A minibinder against a Streptomyces pyridoxamine 5'-phosphate oxidase family protein

The target, a pyridoxamine 5'-phosphate oxidase family protein: MVQNNAFRALDRQECIGLLAKVPVGRVVYTRQALPAVLPVNFALDTDASVLLCTSATSDLVRAIDGSVVAFEGDEFDPVTRSGWSVVVTGRAAVVTDPAEHERLSRSGPGSWMPMRDEVFVRIASEVISGRELIGARAAL

The starting binder, 72 residues long: SEEEYKMADEMAKKALPYLRKKGIGQARKVRASVMVELQDFSDELKEYMQKLLDEVIAEVDKEEKARKGISS

Structure prediction before any mutation:
Amino acid sequence: MVQNNAFRALDRQECIGLLAKVPVGRVVYTRQALPAVLPVNFALDTDASVLLCTSATSDLVRAIDGSVVAFEGDEFDPVTRSGWSVVVTGRAAVVTDPAEHERLSRSGPGSWMPMRDEVFVRIASEVISGRELIGARAAL
Amino acid sequence: SEEEYKMADEMAKKALPYLRKKGIGQARKVRASVMVELQDFSDELKEYMQKLLDEVIAEVDKEEKARKGISS
Repeated sequence: MVQNNAFRALDRQECIGLLAKVPVGRVVYTRQALPAVLPVNFALDTDASVLLCTSATSDLVRAIDGSVVAFEGDEFDPVTRSGWSVVVTGRAAVVTDPAEHERLSRSGPGSWMPMRDEVFVRIASEVISGRELIGARAAL
Repeated sequence: SEEEYKMADEMAKKALPYLRKKGIGQARKVRASVMVELQDFSDELKEYMQKLLDEVIAEVDKEEKARKGISS
């Protein structure tokens, strides 16, 4: 029998666990009435919100602060033809509390190069959904 | 600045063992996110970092393909 691929819906806890394993995702947002996608470093906070680190002067911050956005993380292996994709949808807000900012500077998402005007953006985990692609051999 | 180049060199040196563990797919995504982080840096530093990351990614790709028996 040949069963090439199967999709399985992931529950919330599975989605959170998978996102924790990858360092980069994509923010999907509206910029000037058009869809935009930007790859970003991220981390998950304890409430499963998505934390981004970026520059305070970036166009990203101005475009997403106060808005509902999507964040997508994934991992696919073309050899096994398996992987997963998770989308978090929620309101994005700049972290303004100085104590929160200090905490995130020590333990939150980092940048590969130092930023002069580092800020953090939190995307609330209002909706989390995900799918797993199960490779043909694994489906047996 | 010279300090920025030193930081870039140290970052690339640390990136290779990390990205080797994550695999080529994640390595390419990390490269994309780094270039976004650098958007406010000089064009000269961006070009330098791009070369370093391309070398890291090429090494990760080569090693992963050799492990899977794929040649590119």

The site combined target strands carrying V24, L38, P39, V40 and N41 with a loop running from G110 to P114. The binder's second helix lay against the strands, and both its first and second helices met the loop's hydrophobic W112 and M113. All structures and effects on binding described here were computed, not measured. Each variant was made from the best design so far, the incumbent, and compared with it.

A15F/K29F was predicted to be strongly deleterious. Binder A15, in the first helix, had grazed target W112, while K29, in the second, had formed a salt bridge and a hydrogen bond with target D74. Phenylalanine's side chain can make neither bond and may have crowded either position, but the variant could not be placed reliably.

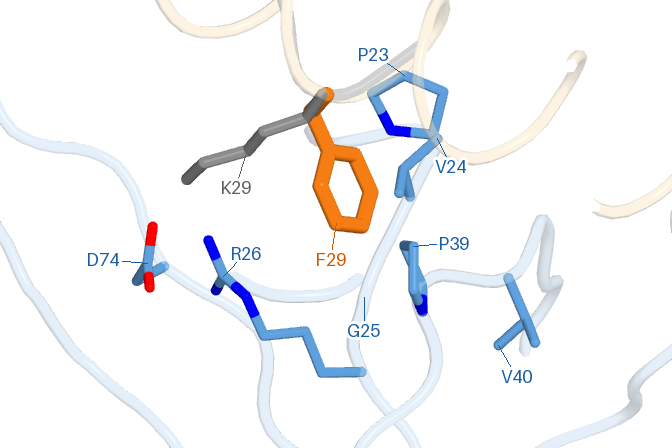
K29F laid onto the earlier pose near target V24, R26 and D74, with the old side chain gray, the new one orange and target residues blue. Throughout, dashed lines are the polar contacts of just the one model drawn; the discussion ignores those that don't recur across predictions.

M7E/A8L, in the first helix, was predicted to be deleterious. Binder M7 had rested on target M113 and P114, and A8 had just reached M113. The new arrangement was uncertain, though a charged glutamate plausibly suited that nonpolar patch poorly.

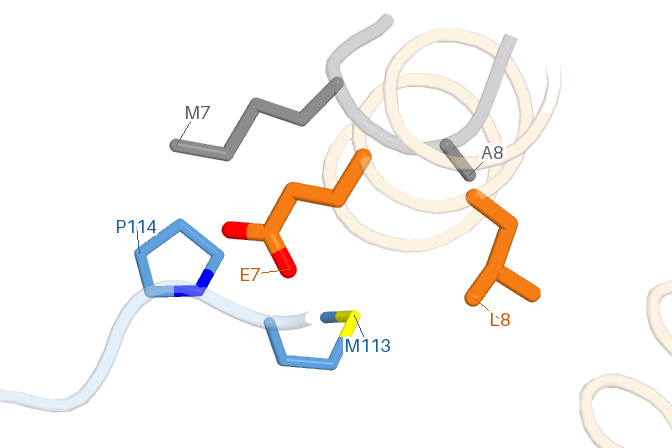
M7E/A8L beside target M113 and P114.

For A8E/M49Q, the prediction was strongly deleterious. Binder M49 had reached from the third helix to target M113, which also lay near A8. No dependable pose emerged; surrounding that methionine with polar groups may have spoiled its packing.

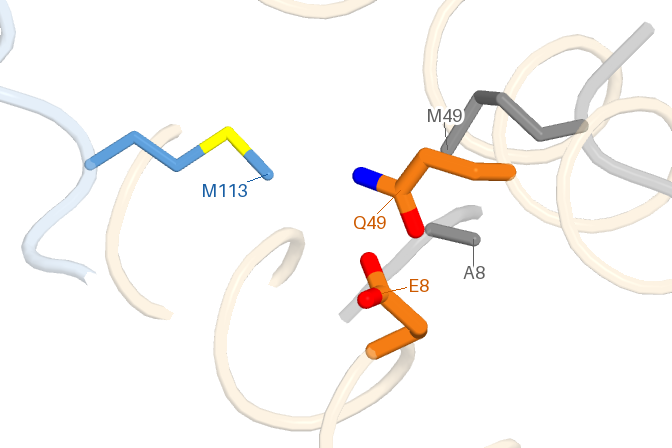
A8E/M49Q around target M113.

M11F/S33L was predicted to be deleterious. Binder M11 had leaned on target W112, while S33 had fitted against target V24 and V40 and hydrogen-bonded to N41. Leucine added bulk and removed the hydroxyl, a likely cost, although without a trustworthy pose neither mutation could be singled out.

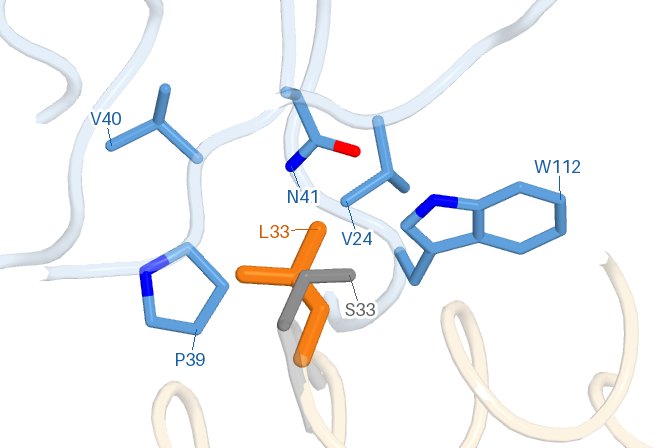
S33L among target V24, V40, N41 and W112.

A deleterious effect was predicted for Q26L/Q39M. Binder Q26, in the second helix, had touched target V22 and hydrogen-bonded to the D74 backbone; Q39, in a binder loop, had only brushed target S58. Losing the hydrogen bond may have mattered, but the new contacts were unresolved.

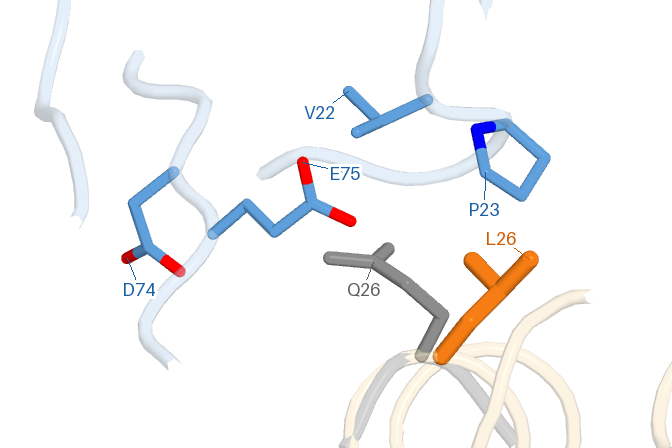
Q26L laid onto the earlier pose near target V22 and D74.

V34A/L38I, in the second helix, was predicted to be deleterious. Binder V34 and L38 had packed against target W112 and M113, respectively. Shortening one and moving the other's branch point perhaps loosened the fit to the loop, though the model gave no clear placement.

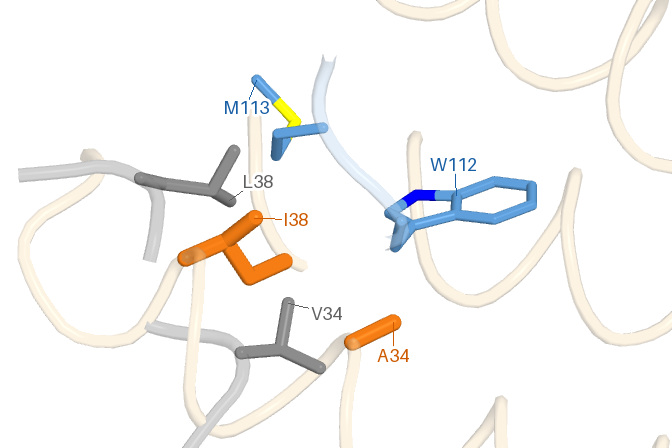
V34A/L38I beside target W112 and M113.

The pair A15G/A32M was also predicted to be deleterious. Binder A15 had sat at the edge of target W112, and A32 against target P39. Glycine can destabilize a helix and methionine needs more room, but the uncertain pose left both explanations open.

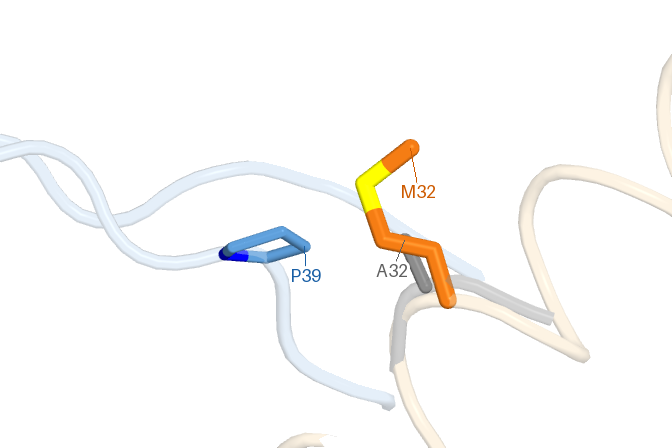
A32M next to target P39.

V30I/E37M came out as deleterious in the prediction. Binder V30 had contacted target V24 and W112, while E37 had hydrogen-bonded to target N41 and the backbone of W112 and M113. No reliable complex resulted, possibly because methionine could not replace those polar links.

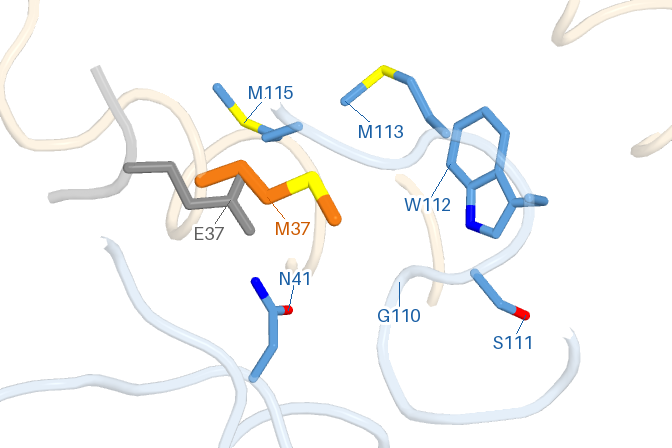
E37M with target N41, S111, W112 and M113.

S33A/E37K was predicted to be strongly deleterious. It removed both binder side chains that had hydrogen-bonded to target N41, and the pose became indeterminate. Lysine cannot accept hydrogen bonds from backbone amides as glutamate can, which probably contributed. The starting design remained the incumbent.

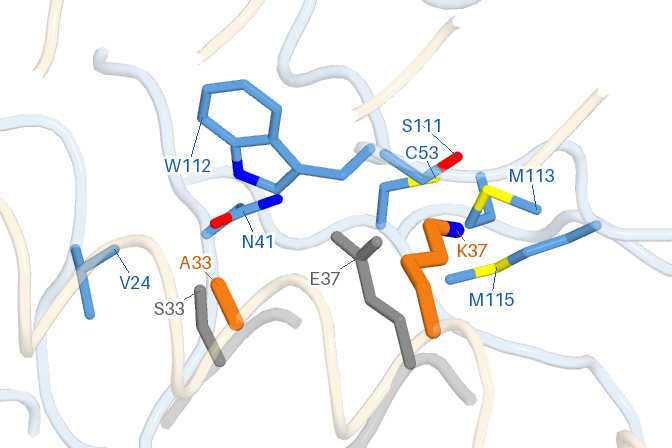
S33A/E37K laid onto the earlier pose near target N41, W112 and M113.

K29N/V34I was predicted to be beneficial and became the incumbent. Binder K29, although paired with target D74, had also lain near the positive target R26. Asparagine gave up the salt bridge, stayed against target V24 and hydrogen-bonded to R26, plausibly relieving repulsion. Binder I34 met target W112 as valine had.

Elsewhere, binder K14 gained a hydrogen bond to the target S111 backbone, and binder A15 and S33 engaged W112. Binder M7, E37 and L38 lost their respective contacts with target P114, N41 and M113, so the benefit came with a broader rearrangement.

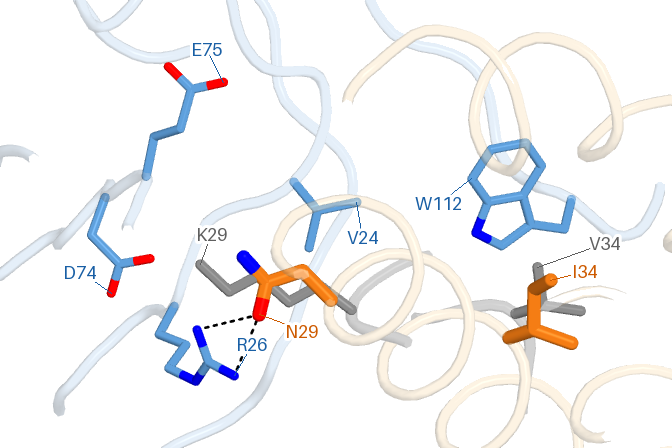
K29N/V34I with target V24, R26, D74 and W112.

N29T/V30I was predicted to be deleterious. Binder T29 preserved the contacts with target V24 and R26, and I30 added target P23 and V24 to the existing W112 contact. These contacts did not explain the decline.

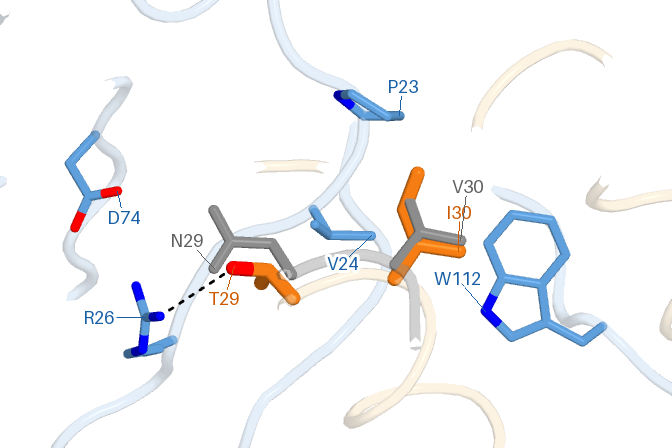
N29T/V30I near target P23, V24, R26 and W112.

A strongly deleterious effect was predicted for V36M/E37Q. Binder V36 had covered target L38 and P39, and E37 had bonded to the target backbone at W112 and M113. Glutamine loses the charge and trades an acceptor for a donor, which may have weakened that grip. Methionine might also have been too long, and there was no credible pose to decide between them.

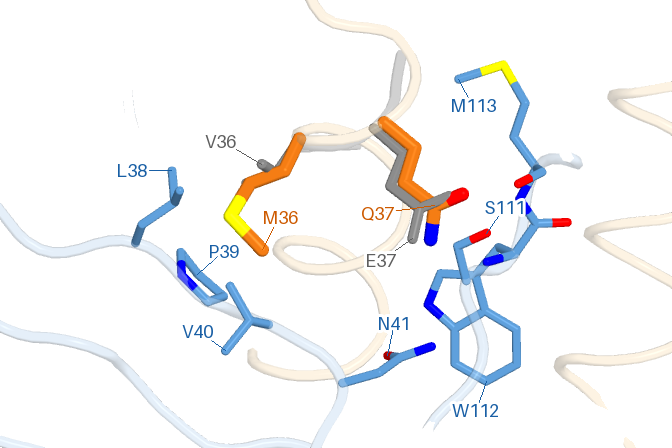
V36M/E37Q laid onto the earlier pose near target L38, P39, W112 and M113.

Q26H/S33R was predicted to be deleterious. Binder Q26 had bonded to the target D74 backbone, and S33 to target N41 and W112. Placement was again doubtful; arginine, like leucine before it, was probably too large for the serine's space.

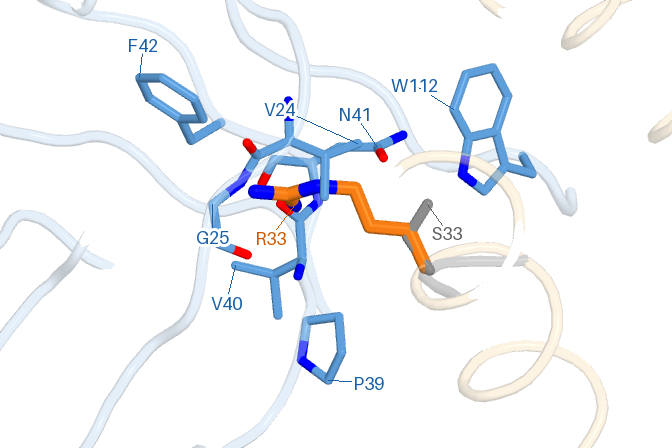
S33R laid onto the earlier pose among target V24, P39, N41 and W112.

With A15V/Q39M the prediction was beneficial, and both mutations were carried forward. Binder V15 offered target W112 a larger nonpolar surface, and M39 settled on target L38 and P39, where glutamine had made no lasting contact. The binder shifted: its K14 gained a hydrogen bond to the W112 backbone, and its M7 and N29 reached target P114 and P23, respectively. Meanwhile binder Y18 left P23, and Q26 left target V22 and D74. Added hydrophobic packing likely helped, but Q39M had earlier fared badly alongside Q26L, so its own contribution remained unknown.

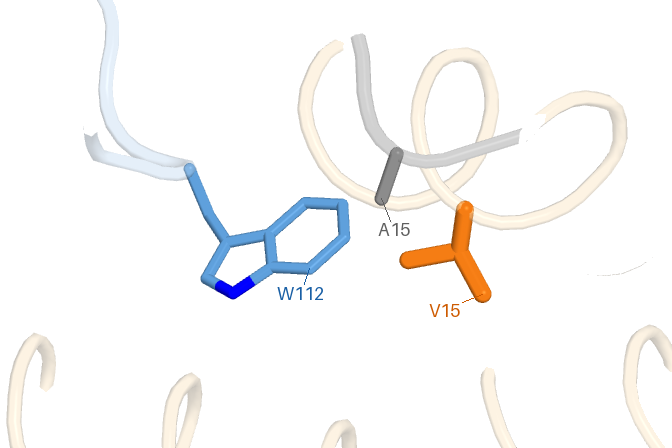
A15V beside target W112, with the old binder laid onto the new pose.

M7F/E10G was predicted to be strongly deleterious. Binder F7 kept target P114 but lost M113, and G10 gave up glutamate's marginal contact with P114. The rigid ring may have fitted less well than methionine, and glycine may have weakened the first helix.

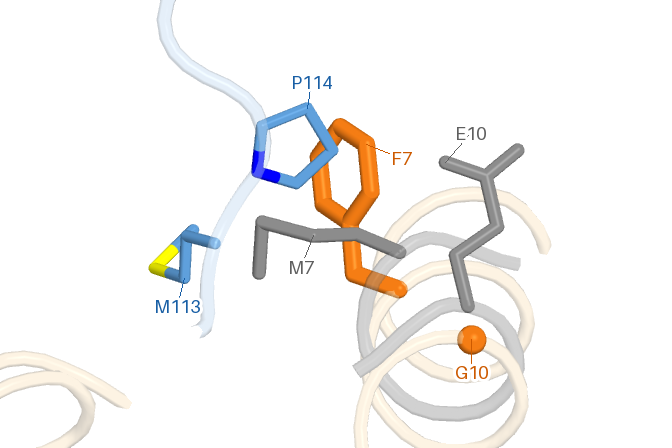
M7F/E10G near target M113 and P114.

A32K/I34V was predicted to be beneficial and took over as incumbent. Binder A32 had only skimmed target P23 and V24, whereas K32 lay against P23, presumably through its hydrocarbon stem. The restored binder V34 still met target W112, and N29 gained a hydrogen bond to the target K21 backbone. The reversal showed that isoleucine at 34 was dispensable here, without isolating the lysine's effect.

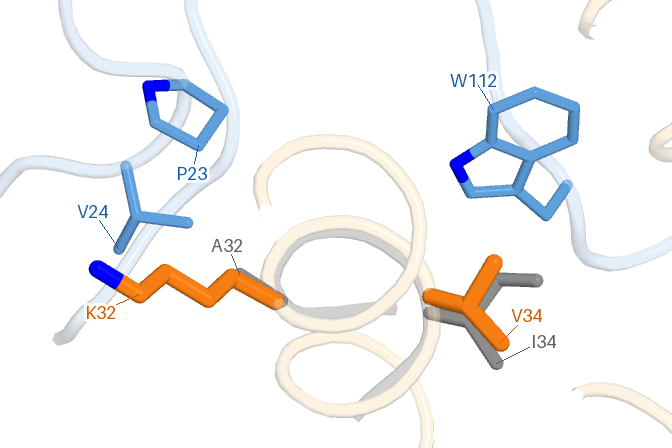
A32K/I34V with target P23, V24 and W112.

That variant, A15V/K29N/A32K/Q39M relative to the start, was the best overall. Its interface was modelled with confidence, and its mutations together were predicted to be strongly beneficial.

The final binder: SEEEYKMADEMAKKVLPYLRKKGIGQARNVRKSVMVELMDFSDELKEYMQKLLDEVIAEVDKEEKARKGISS

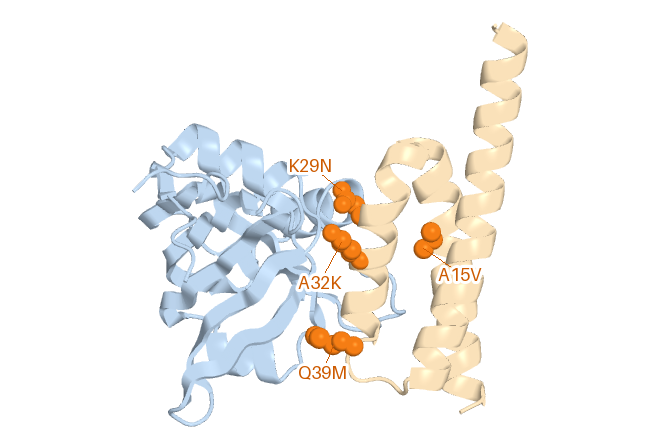
The final complex, with the target pale blue, the binder pale orange and side chains that differ from the start as orange spheres.

The predictions favored a binder that enclosed target W112 with M11, K14, V15, Y18 and V34, and kept nonpolar side chains such as M7, M11 and F41 against target M113. At the polar center they favored a small hydroxyl at binder position 33 and a carboxylate at 37, which tied target N41 and the loop to the second helix. Around it, the preferred binder had neutral, polar N29, long-stemmed K32 on target P23, and hydrophobic V36 and M39 over target P39.

They disfavored variants with bulky residues at binder position 33, replacements for E37, polar groups facing target M113, or glycine in the first helix. Because every variant carried two mutations, these preferences for single positions remained inferences.